Client: The target is a bacterial winged helix-turn-helix domain-containing protein.
Target sequence: MYLDYNNRIAFHKNRKINLTVKEFDILFFLASYPGQVFTHRQIYETVWGKEYFCDEGNVTAHIGHIRKKIELDPRNPVFIQTVRGIGYKFAKK
The starting binder is a nanobody, and its residues are numbered sequentially along the chain.
Starting nanobody: QVQLVESGGGLVQAGGSLRLSCAASGRTSSIVLVGWFRQAQGKEREFVATIYFSDGRTYYTNSVKGRFTISRDDATNTVYLQMNSLKPEDTAIYYCAAVGQPDNPDDEDDYIKNYWGQGTQVTVSS

In silico complex, binder last:
């Protein structure tokens, strides 16, 4: 998988992955630090650029959309992993 | 490749200030963002702050908001962490990390390059 931040373009196995701006920014942030767990609040504040006050599934919904686009099986993700009760991490190589 | 060197750590009394530096060298034009992390003895590494190079956006973990400021000097490829009102709980090894585009886009195992410094110790005494 290749991530071009300046053009907001993602490729997987030589195929362009059509991500929205928010989907790309979440993916890029998580992938920037593999193995680091980030909370919903940390993801939201970094990507939206504003204080977290309500995220009734906003980050979770975006993660679901990203998984449908990058995971072979979104129900068994290998790139974006859930850390139950805490948040999300990108898989360590 | 990018090389990172942290400096500015040391011993300081509670309420004091320190300024950490993260000097980047090598292929620095590929850097997209820089982050600071810290690891206290016996604890997991935690995110502290980040700065994006494209627009200067900054983000901080809650425990340092209002006390720490991340900034960048574009001319010297150096990122700073100004730490004010330091507390004993801020004692840790501080690492900078740079994230950039890979040198070879055909490297499928390394879709983003990240680089870590060796760390600088910050100790805050009561």
């Amino acid at each position: 998988m290749y991530l071009d931040y300046n053009n907001r373009i993602a490729f997987h196995k030589n195929r362009k992955i059509n991500l929205t701006v928010k989907e790309f920014d979440i993916l890029f942030f998580l992938a920037s630090y593999p193995g680091q767990v980030f909370t919903h609040r940390q993801i939201y504040e970094t990507v939206w650029g504003k204080e977290y006050f309500c995220d009734e599934g906003n980050v979770t919904a975006h993660i679901g959309h990203i998984r449908k686009k990058i995971e072979l099986d979104p129900r068994n993700p290998v790139f974006i992993q859930t850390v139950r009760g805490i948040g999300y991490k990108f898989a360590k190589k | 490749q990018v090389q990172l060197v942290e400096s500015g750590g040391g011993l300081v009394q509670a309420g004091g200030s320190l300024r950490l530096s993260c000097a980047a060298s090598g292929r620095t034009s590929s850097i997209v963002l820089v982050g600071w992390f810290r690891q206290a003895q016996g604890k997991e590494r935690e995110f502290v702050a980040t700065i994006y190079f494209s627009d200067g956006r900054t983000y901080y973990t809650n425990s340092v908001k209002g006390r720490f400021t991340i900034s960048r000097d574009d001319a010297t490829n150096t990122v700073y962490l100004q730490m004010n009102s330091l507390k004993p709980e801020d004692t840790a090894i501080y690492y900078c990390a740079a994230v950039g585009q890979p040198d070879n886009p055909d490297d499928e195992d390394d879709y983003i390059k990240n680089y870590w410094g060796q760390g600088t110790q910050v100790t805050v005494s009561s």
Every structure and every outcome discussed here is computed by a prediction model, not measured in a laboratory.

Client: The first step makes three substitutions: proline in place of Leu33 in CDR1, glycine in place of Ser54 in CDR2, and asparagine in place of Tyr111 in CDR3. Is this variant worse at binding than the reference, which for now is the starting design?

Consultant: Yes, it is predicted to be far worse, so the starting design remains the reference. There, the nanobody's Leu33 packs against target Tyr33, Ser54 lightly touches target Tyr5, and Tyr111 packs against target Met1 and Phe90. The model cannot place the variant reliably, so there are no new contacts to read. Asparagine is smaller and more polar than tyrosine, which may weaken that greasy contact, but the three changes come together and none can be singled out.

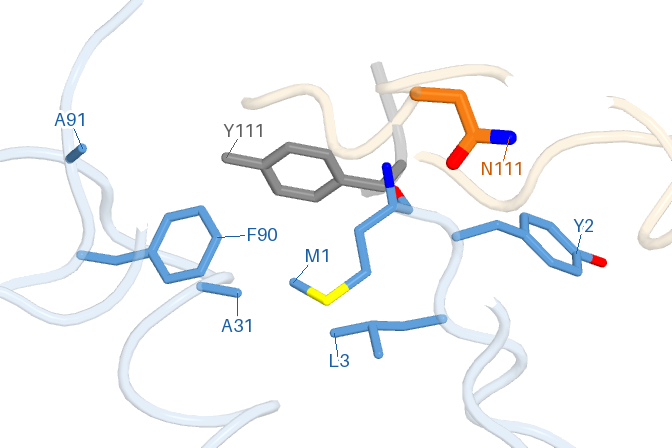
Asparagine in place of Tyr111, with the old side chain in gray, the new one in orange and target residues, including Met1 and Phe90, in blue. In every panel, a dashed line is a polar contact in that particular model; a bond that most other predictions lack is treated as absent in the text.

Client: The next step puts glutamine in place of Val99, aspartate in place of Glu108 and phenylalanine in place of Ile112, all in CDR3. What is the predicted effect on complex formation?

Consultant: Complex formation is predicted to be strongly disfavoured, and the reference is unchanged. In it, Val99 packs on target Ser32 and Tyr33, Ile112 sits against target Leu3, Phe28 and Ala31, and Glu108 only grazes target Met1. Again the variant has no dependable placement. One inference is that polar glutamine suits Val99's contacts poorly, or that phenylalanine is too bulky for Ile112's site. This step cannot separate the two.

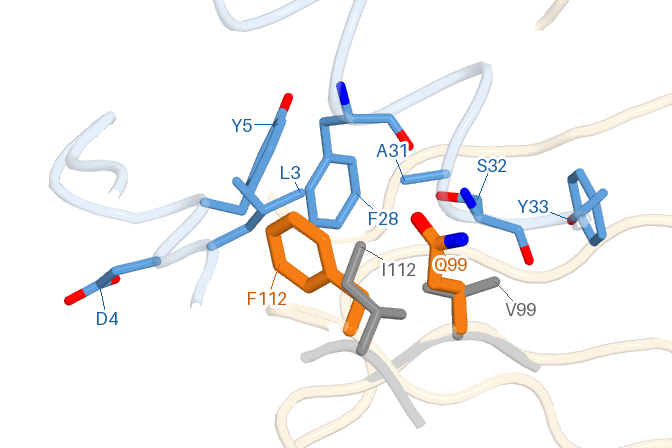
Phenylalanine in place of Ile112 and glutamine in place of Val99, laid onto the earlier design's pose, near target Leu3, Phe28, Ala31, Ser32 and Tyr33.

Client: Now a single substitution in CDR3, arginine in place of Pro105. Does it give better affinity than the reference has?

Consultant: No, about equal affinity is predicted, so the reference stays. Pro105 packs on target Tyr2. Arginine keeps that contact and reaches target Phe11 as well, while the neighbouring Gln101 now packs on target Asp4. The longer side chain finds more to touch, yet the prediction gives it no clear credit.

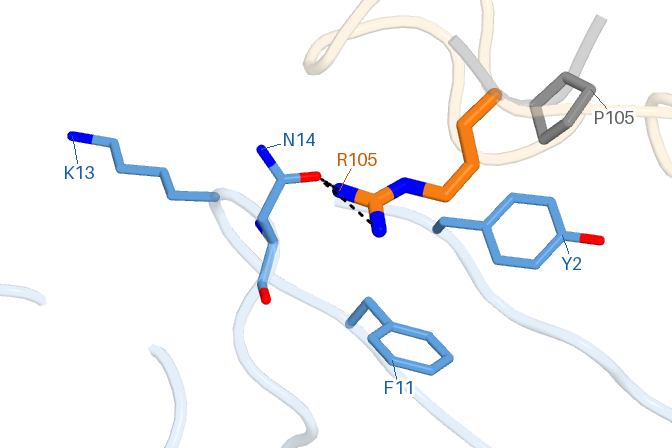
Arginine in place of Pro105, near target Tyr2, Phe11, Lys13 and Asn14.

Client: Next is leucine in place of Gly100, also in CDR3. Does it improve the nanobody's affinity for the target?

Consultant: Yes, affinity is predicted to improve, and this variant becomes the reference. Neither glycine nor leucine holds a steady contact with the target at position 100. The visible gains are nearby: Gln101 packs on target Asp4, and Tyr111 adds target Phe79 to its contacts. The benefit may therefore be indirect, though the contacts do not prove it.

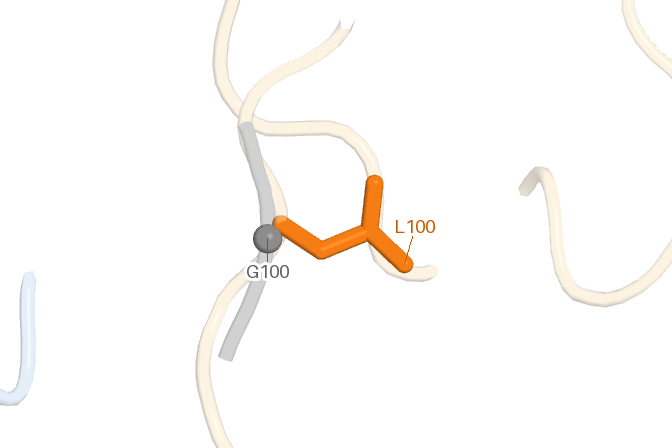
Leucine in place of Gly100, with no target residue close enough to be drawn.

Client: Building on that, three CDR3 substitutions come together: glutamine in place of Asp106, tyrosine in place of Asp107 and leucine in place of Ile112. In which direction does predicted binding move?

Consultant: In neither direction; binding is predicted to be about the same, and the Leu100 design stays as the reference. Leucine at 112 keeps all of isoleucine's contacts, with target Leu3, Phe28, Ala31 and Ser32, as might be expected of a greasy side chain of the same size. Position 106 loses a faint touch on target Asn14, and the new Tyr107 only brushes target Tyr2. Elsewhere, Leu33 gains target Phe28, while Val32 loses target Tyr5 and Tyr59 loses target Gly49.

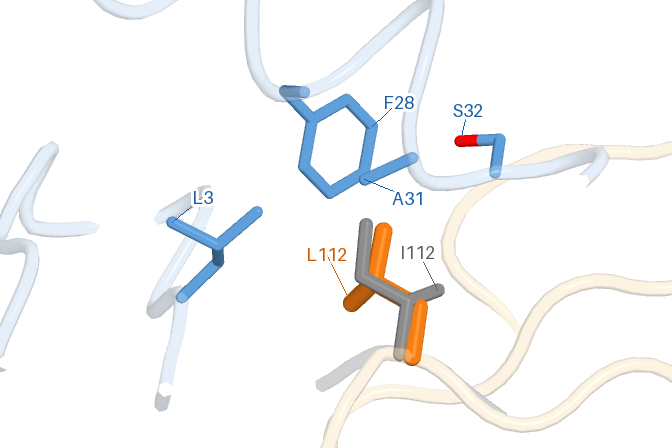
Leucine in place of Ile112, near target Leu3, Phe28, Ala31 and Ser32.

Client: The following step combines tyrosine in place of Val32 in CDR1, isoleucine in place of Ser54 in CDR2 and asparagine in place of Gln101 in CDR3. Does it cost anything in binding?

Consultant: Yes, a large loss of binding is predicted, and the reference is kept. In that reference, Val32 packs on target Tyr5 and Phe28, and Ser54 barely meets Tyr5. The Gln101 side chain hydrogen-bonds to target Tyr2 and to the backbone of target Leu3 and Tyr5, and also packs on target Asp4. The variant's position is too uncertain to show what replaces these contacts. Tyrosine's extra bulk at 32 is one possible culprit, but the grouping leaves that open.

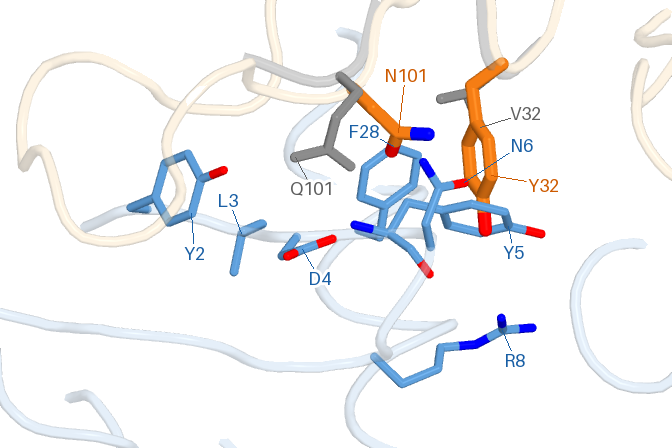
Asparagine in place of Gln101 and tyrosine in place of Val32, laid onto the earlier design's pose, near target Tyr2, Leu3, Asp4, Tyr5 and Phe28.

Client: Consider serine in place of Lys113, alone, near the end of CDR3. Is it worse at binding than the reference?

Consultant: Yes, it is predicted to be worse, so Lys113 stays. Neither side chain has a steady contact with the target. Around them the changes are mixed: Gln101 loses its hydrogen bond to target Tyr2 and Tyr59 trades target Gly49 for Gln42, while Arg57 gains a hydrogen bond to the backbone of target Val47 and is no longer close to the like-charged Arg8. These contacts do not clearly explain the drop.

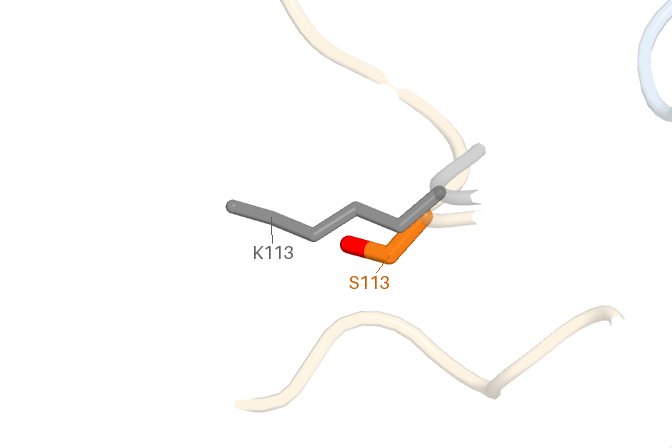
Serine in place of Lys113, with no target residue close enough to be drawn.

Client: What is the predicted effect on complex formation of serine in place of Asp106 in CDR3?

Consultant: Complex formation is predicted to be essentially unaffected, and the reference does not change. Asp106 makes only slight contact with target Asn14, and serine makes no steady contact at all. With so little at stake there, a neutral result is unsurprising.

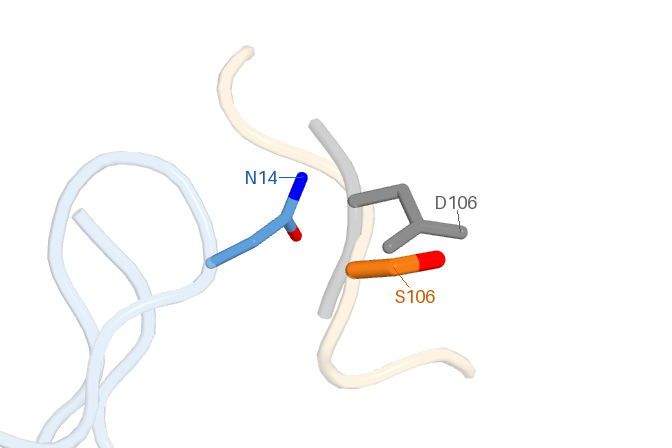
Serine in place of Asp106, near target Asn14.

Client: Back in CDR1, the substitution is phenylalanine in place of Leu33. Does it give better affinity than the reference has?

Consultant: Yes, better affinity is predicted, and the design with Phe33 and Leu100 is the new reference. Leucine packs only on target Tyr33, whereas phenylalanine packs on target Phe28, Phe29, Ser32 and Tyr33. A larger aromatic side chain probably suits this aromatic-rich patch. The gain comes despite the loss of two hydrogen bonds, one from the backbone of Gly35 to target Tyr33 and one from Thr61 to target Gln42.

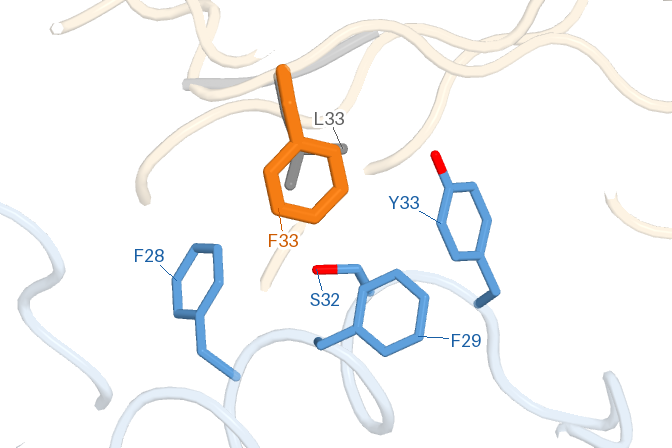
Phenylalanine in place of Leu33, near target Phe28, Phe29, Ser32 and Tyr33.

Client: With Phe33 in place, does asparagine in place of Gln101, on its own, improve affinity?

Consultant: No, affinity is predicted to hold steady, and glutamine is retained. In this reference, Gln101 only lightly touches target Asp4, Tyr5, Asn6 and Phe28. Asparagine hydrogen-bonds to Asp4 and to the backbone of Tyr5, and Pro102 now packs on target Leu3. Both side chains carry the same polar amide group, which may be why the swap is tolerated.

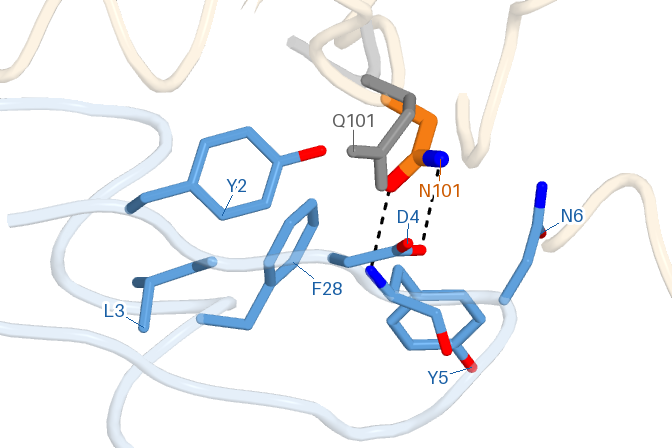
Asparagine in place of Gln101, near target Asp4, Tyr5, Asn6 and Phe28.

Client: The next step makes three substitutions at the end of CDR3: valine in place of Ile112, serine in place of Lys113 and alanine in place of Asn114. Which way does predicted binding go?

Consultant: Upward: binding is predicted to improve, and all three substitutions are carried into the new reference. Valine keeps target Phe28 and Ala31 but gives up Leu3 and Ser32. Ser113 lightly touches target Ala31, Ser32 and Pro34. The Asn114 side chain had bonded to the backbone of target Ser32; Ala114 instead makes a backbone-to-backbone hydrogen bond there and packs on target Tyr33. Smaller side chains may allow a closer fit, but the credit belongs to the trio, not to any one member.

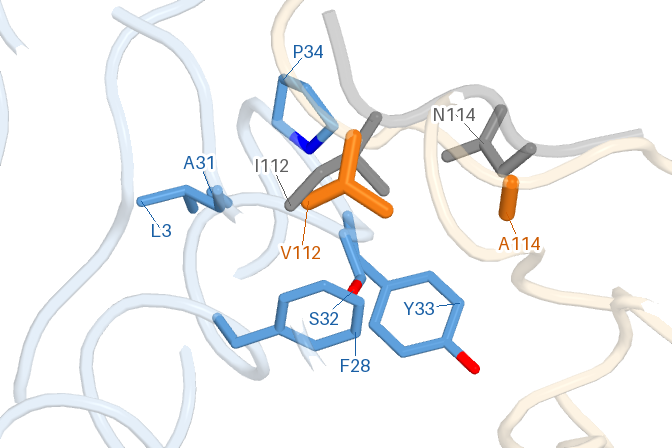
Valine in place of Ile112 and alanine in place of Asn114, near target Phe28, Ala31, Ser32 and Tyr33.

Client: Does glutamate in place of Tyr111 in CDR3 cost anything in binding?

Consultant: No cost is predicted; binding holds, and Tyr111 stays in the reference. Tyrosine packs on target Met1, Phe79, Phe90 and Lys93, while glutamate keeps only Lys93. Two hydrogen bonds also go, from Gln101 to the backbone of target Leu3 and from the backbone of Asp109 to Lys93. Opposite charges on glutamate and Lys93 may offset part of the loss.

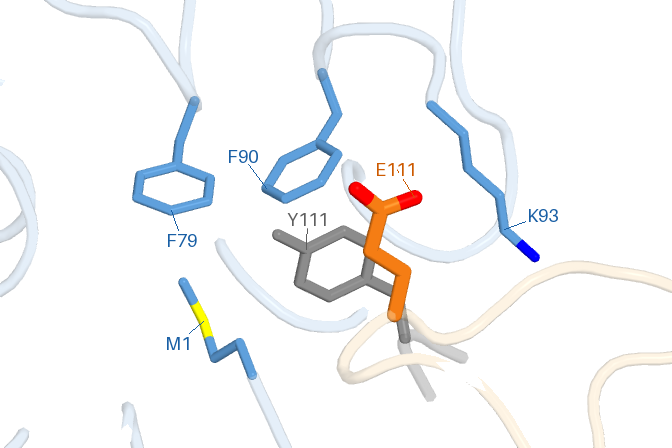
Glutamate in place of Tyr111, near target Met1, Phe79, Phe90 and Lys93.

Client: Is asparagine in place of Asp110, another CDR3 substitution, worse at binding than the reference?

Consultant: No, the two are predicted to be comparable, and the reference stands. Asp110 lightly touches target Met1 and Lys93; asparagine lightly touches Met1 and Tyr2. Glu108 gains a hydrogen bond to the backbone of Met1. Contacts this slight before and after fit a neutral result.

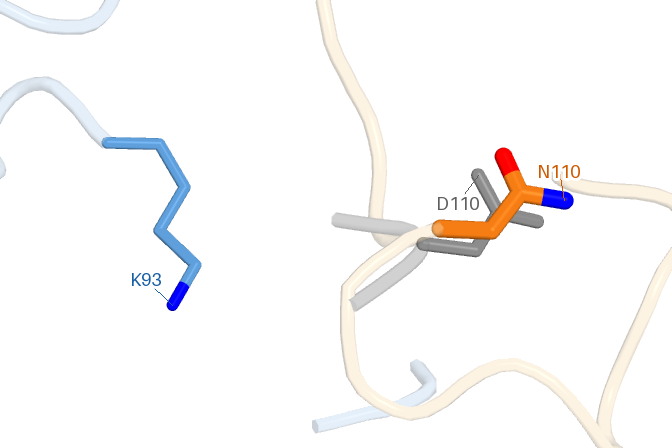
Asparagine in place of Asp110, near target Lys93.

Client: What is predicted for complex formation with leucine in place of Gln101?

Consultant: Complex formation is predicted to be disfavoured, so Gln101 remains. In the current reference its side chain hydrogen-bonds to target Tyr2 and to the backbone of Leu3, Tyr5 and Asn6, and packs on Asp4 and Tyr5. Leucine keeps only the packing on Tyr5, although Val112 picks up Leu3. A greasy side chain cannot replace those hydrogen bonds, which probably accounts for the drop.

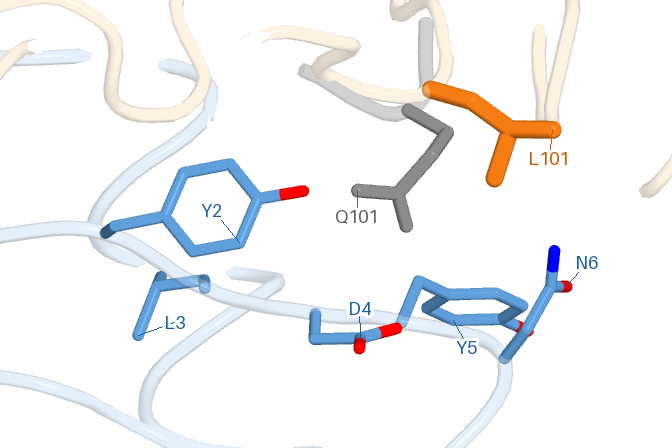
Leucine in place of Gln101, near target Tyr2, Leu3, Asp4, Tyr5 and Asn6.

Client: And asparagine in place of Gln101, tried again on this newer reference: does it give better affinity?

Consultant: No, about equal affinity is predicted, and the reference is unchanged. Asparagine hydrogen-bonds to target Asp4 and to the backbone of Tyr5, and packs on Asp4, while Tyr52 gains packing on Tyr5. It makes fewer hydrogen bonds than glutamine but stays polar, which seems to be enough.

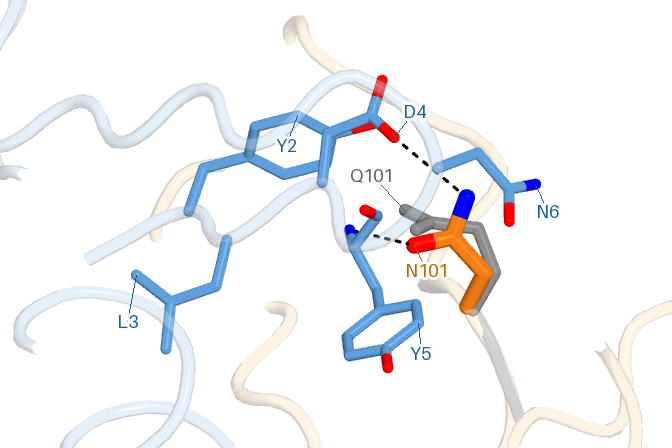
Asparagine in place of Gln101 in the newer reference, near target Tyr2, Leu3, Asp4, Tyr5 and Asn6.

Client: Does histidine in place of Tyr111 improve affinity?

Consultant: No, affinity is predicted to be steady, and Tyr111 is kept. Histidine loses tyrosine's packing on target Met1, Phe79, Phe90 and Lys93 and makes no steady contact of its own. Gln101 exchanges its bonds to Tyr2 and the Leu3 backbone for one to Asp4, plus packing on Asn6, and Asp109 loses its backbone bond to Lys93. The contacts alone would suggest a loss, so they do not explain this result.

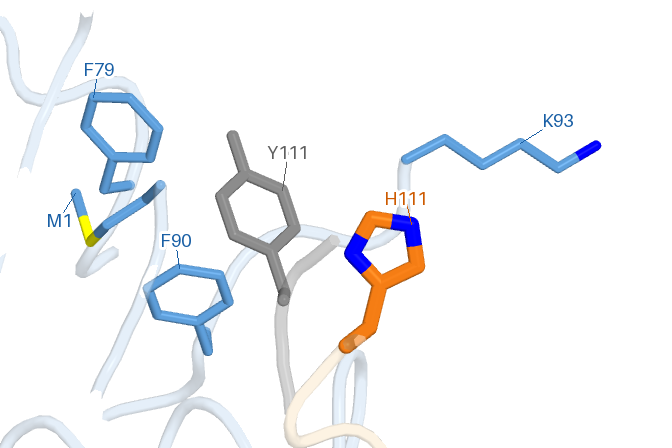
Histidine in place of Tyr111, near target Met1, Phe79, Phe90 and Lys93.

Client: Which design is the overall best, and what does it say about this target?

Consultant: The best is the last reference, carrying Phe33, Leu100, Val112, Ser113 and Ala114. It is predicted to bind far better than the starting design.
Final nanobody: QVQLVESGGGLVQAGGSLRLSCAASGRTSSIVFVGWFRQAQGKEREFVATIYFSDGRTYYTNSVKGRFTISRDDATNTVYLQMNSLKPEDTAIYYCAAVLQPDNPDDEDDYVSAYWGQGTQVTVSS

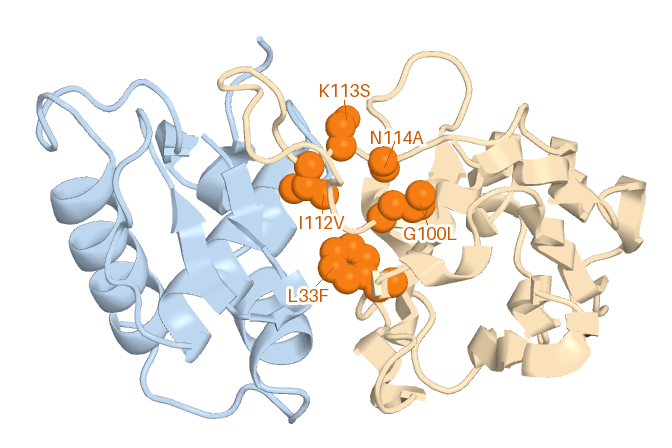
The whole final complex, with the target in pale blue, the nanobody in pale orange and the side chains that differ from the start as orange spheres.

Consultant: The predictions favor a binder that covers the target's first strand and the greasy helix surface around Phe28, Ala31 and Tyr33. Position 33 wants a large aromatic side chain; proline there appears only in a failed group, so it is a suspect rather than a proven fault. Position 101 wants a polar amide, glutamine or asparagine, and leucine should be avoided. Position 112 accepts compact greasy side chains, whereas phenylalanine is doubtful, having been tried only alongside other changes. Leucine at 100 helps without touching the target. Serine at 113 is unfavorable alone in an earlier design yet acceptable within the later trio, so its value depends on context.

Many contacts are not the same as much benefit: Tyr111 touches four target residues, yet glutamate or histidine serves about equally well. Positions 105, 106 and 110 also tolerate change. In the final model, Tyr59 packs on target Glu45 and Thr46, and Lys65 forms a salt bridge with Glu45. Neither was varied, so keeping an aromatic and a positive charge there is a reasonable default, not a tested rule.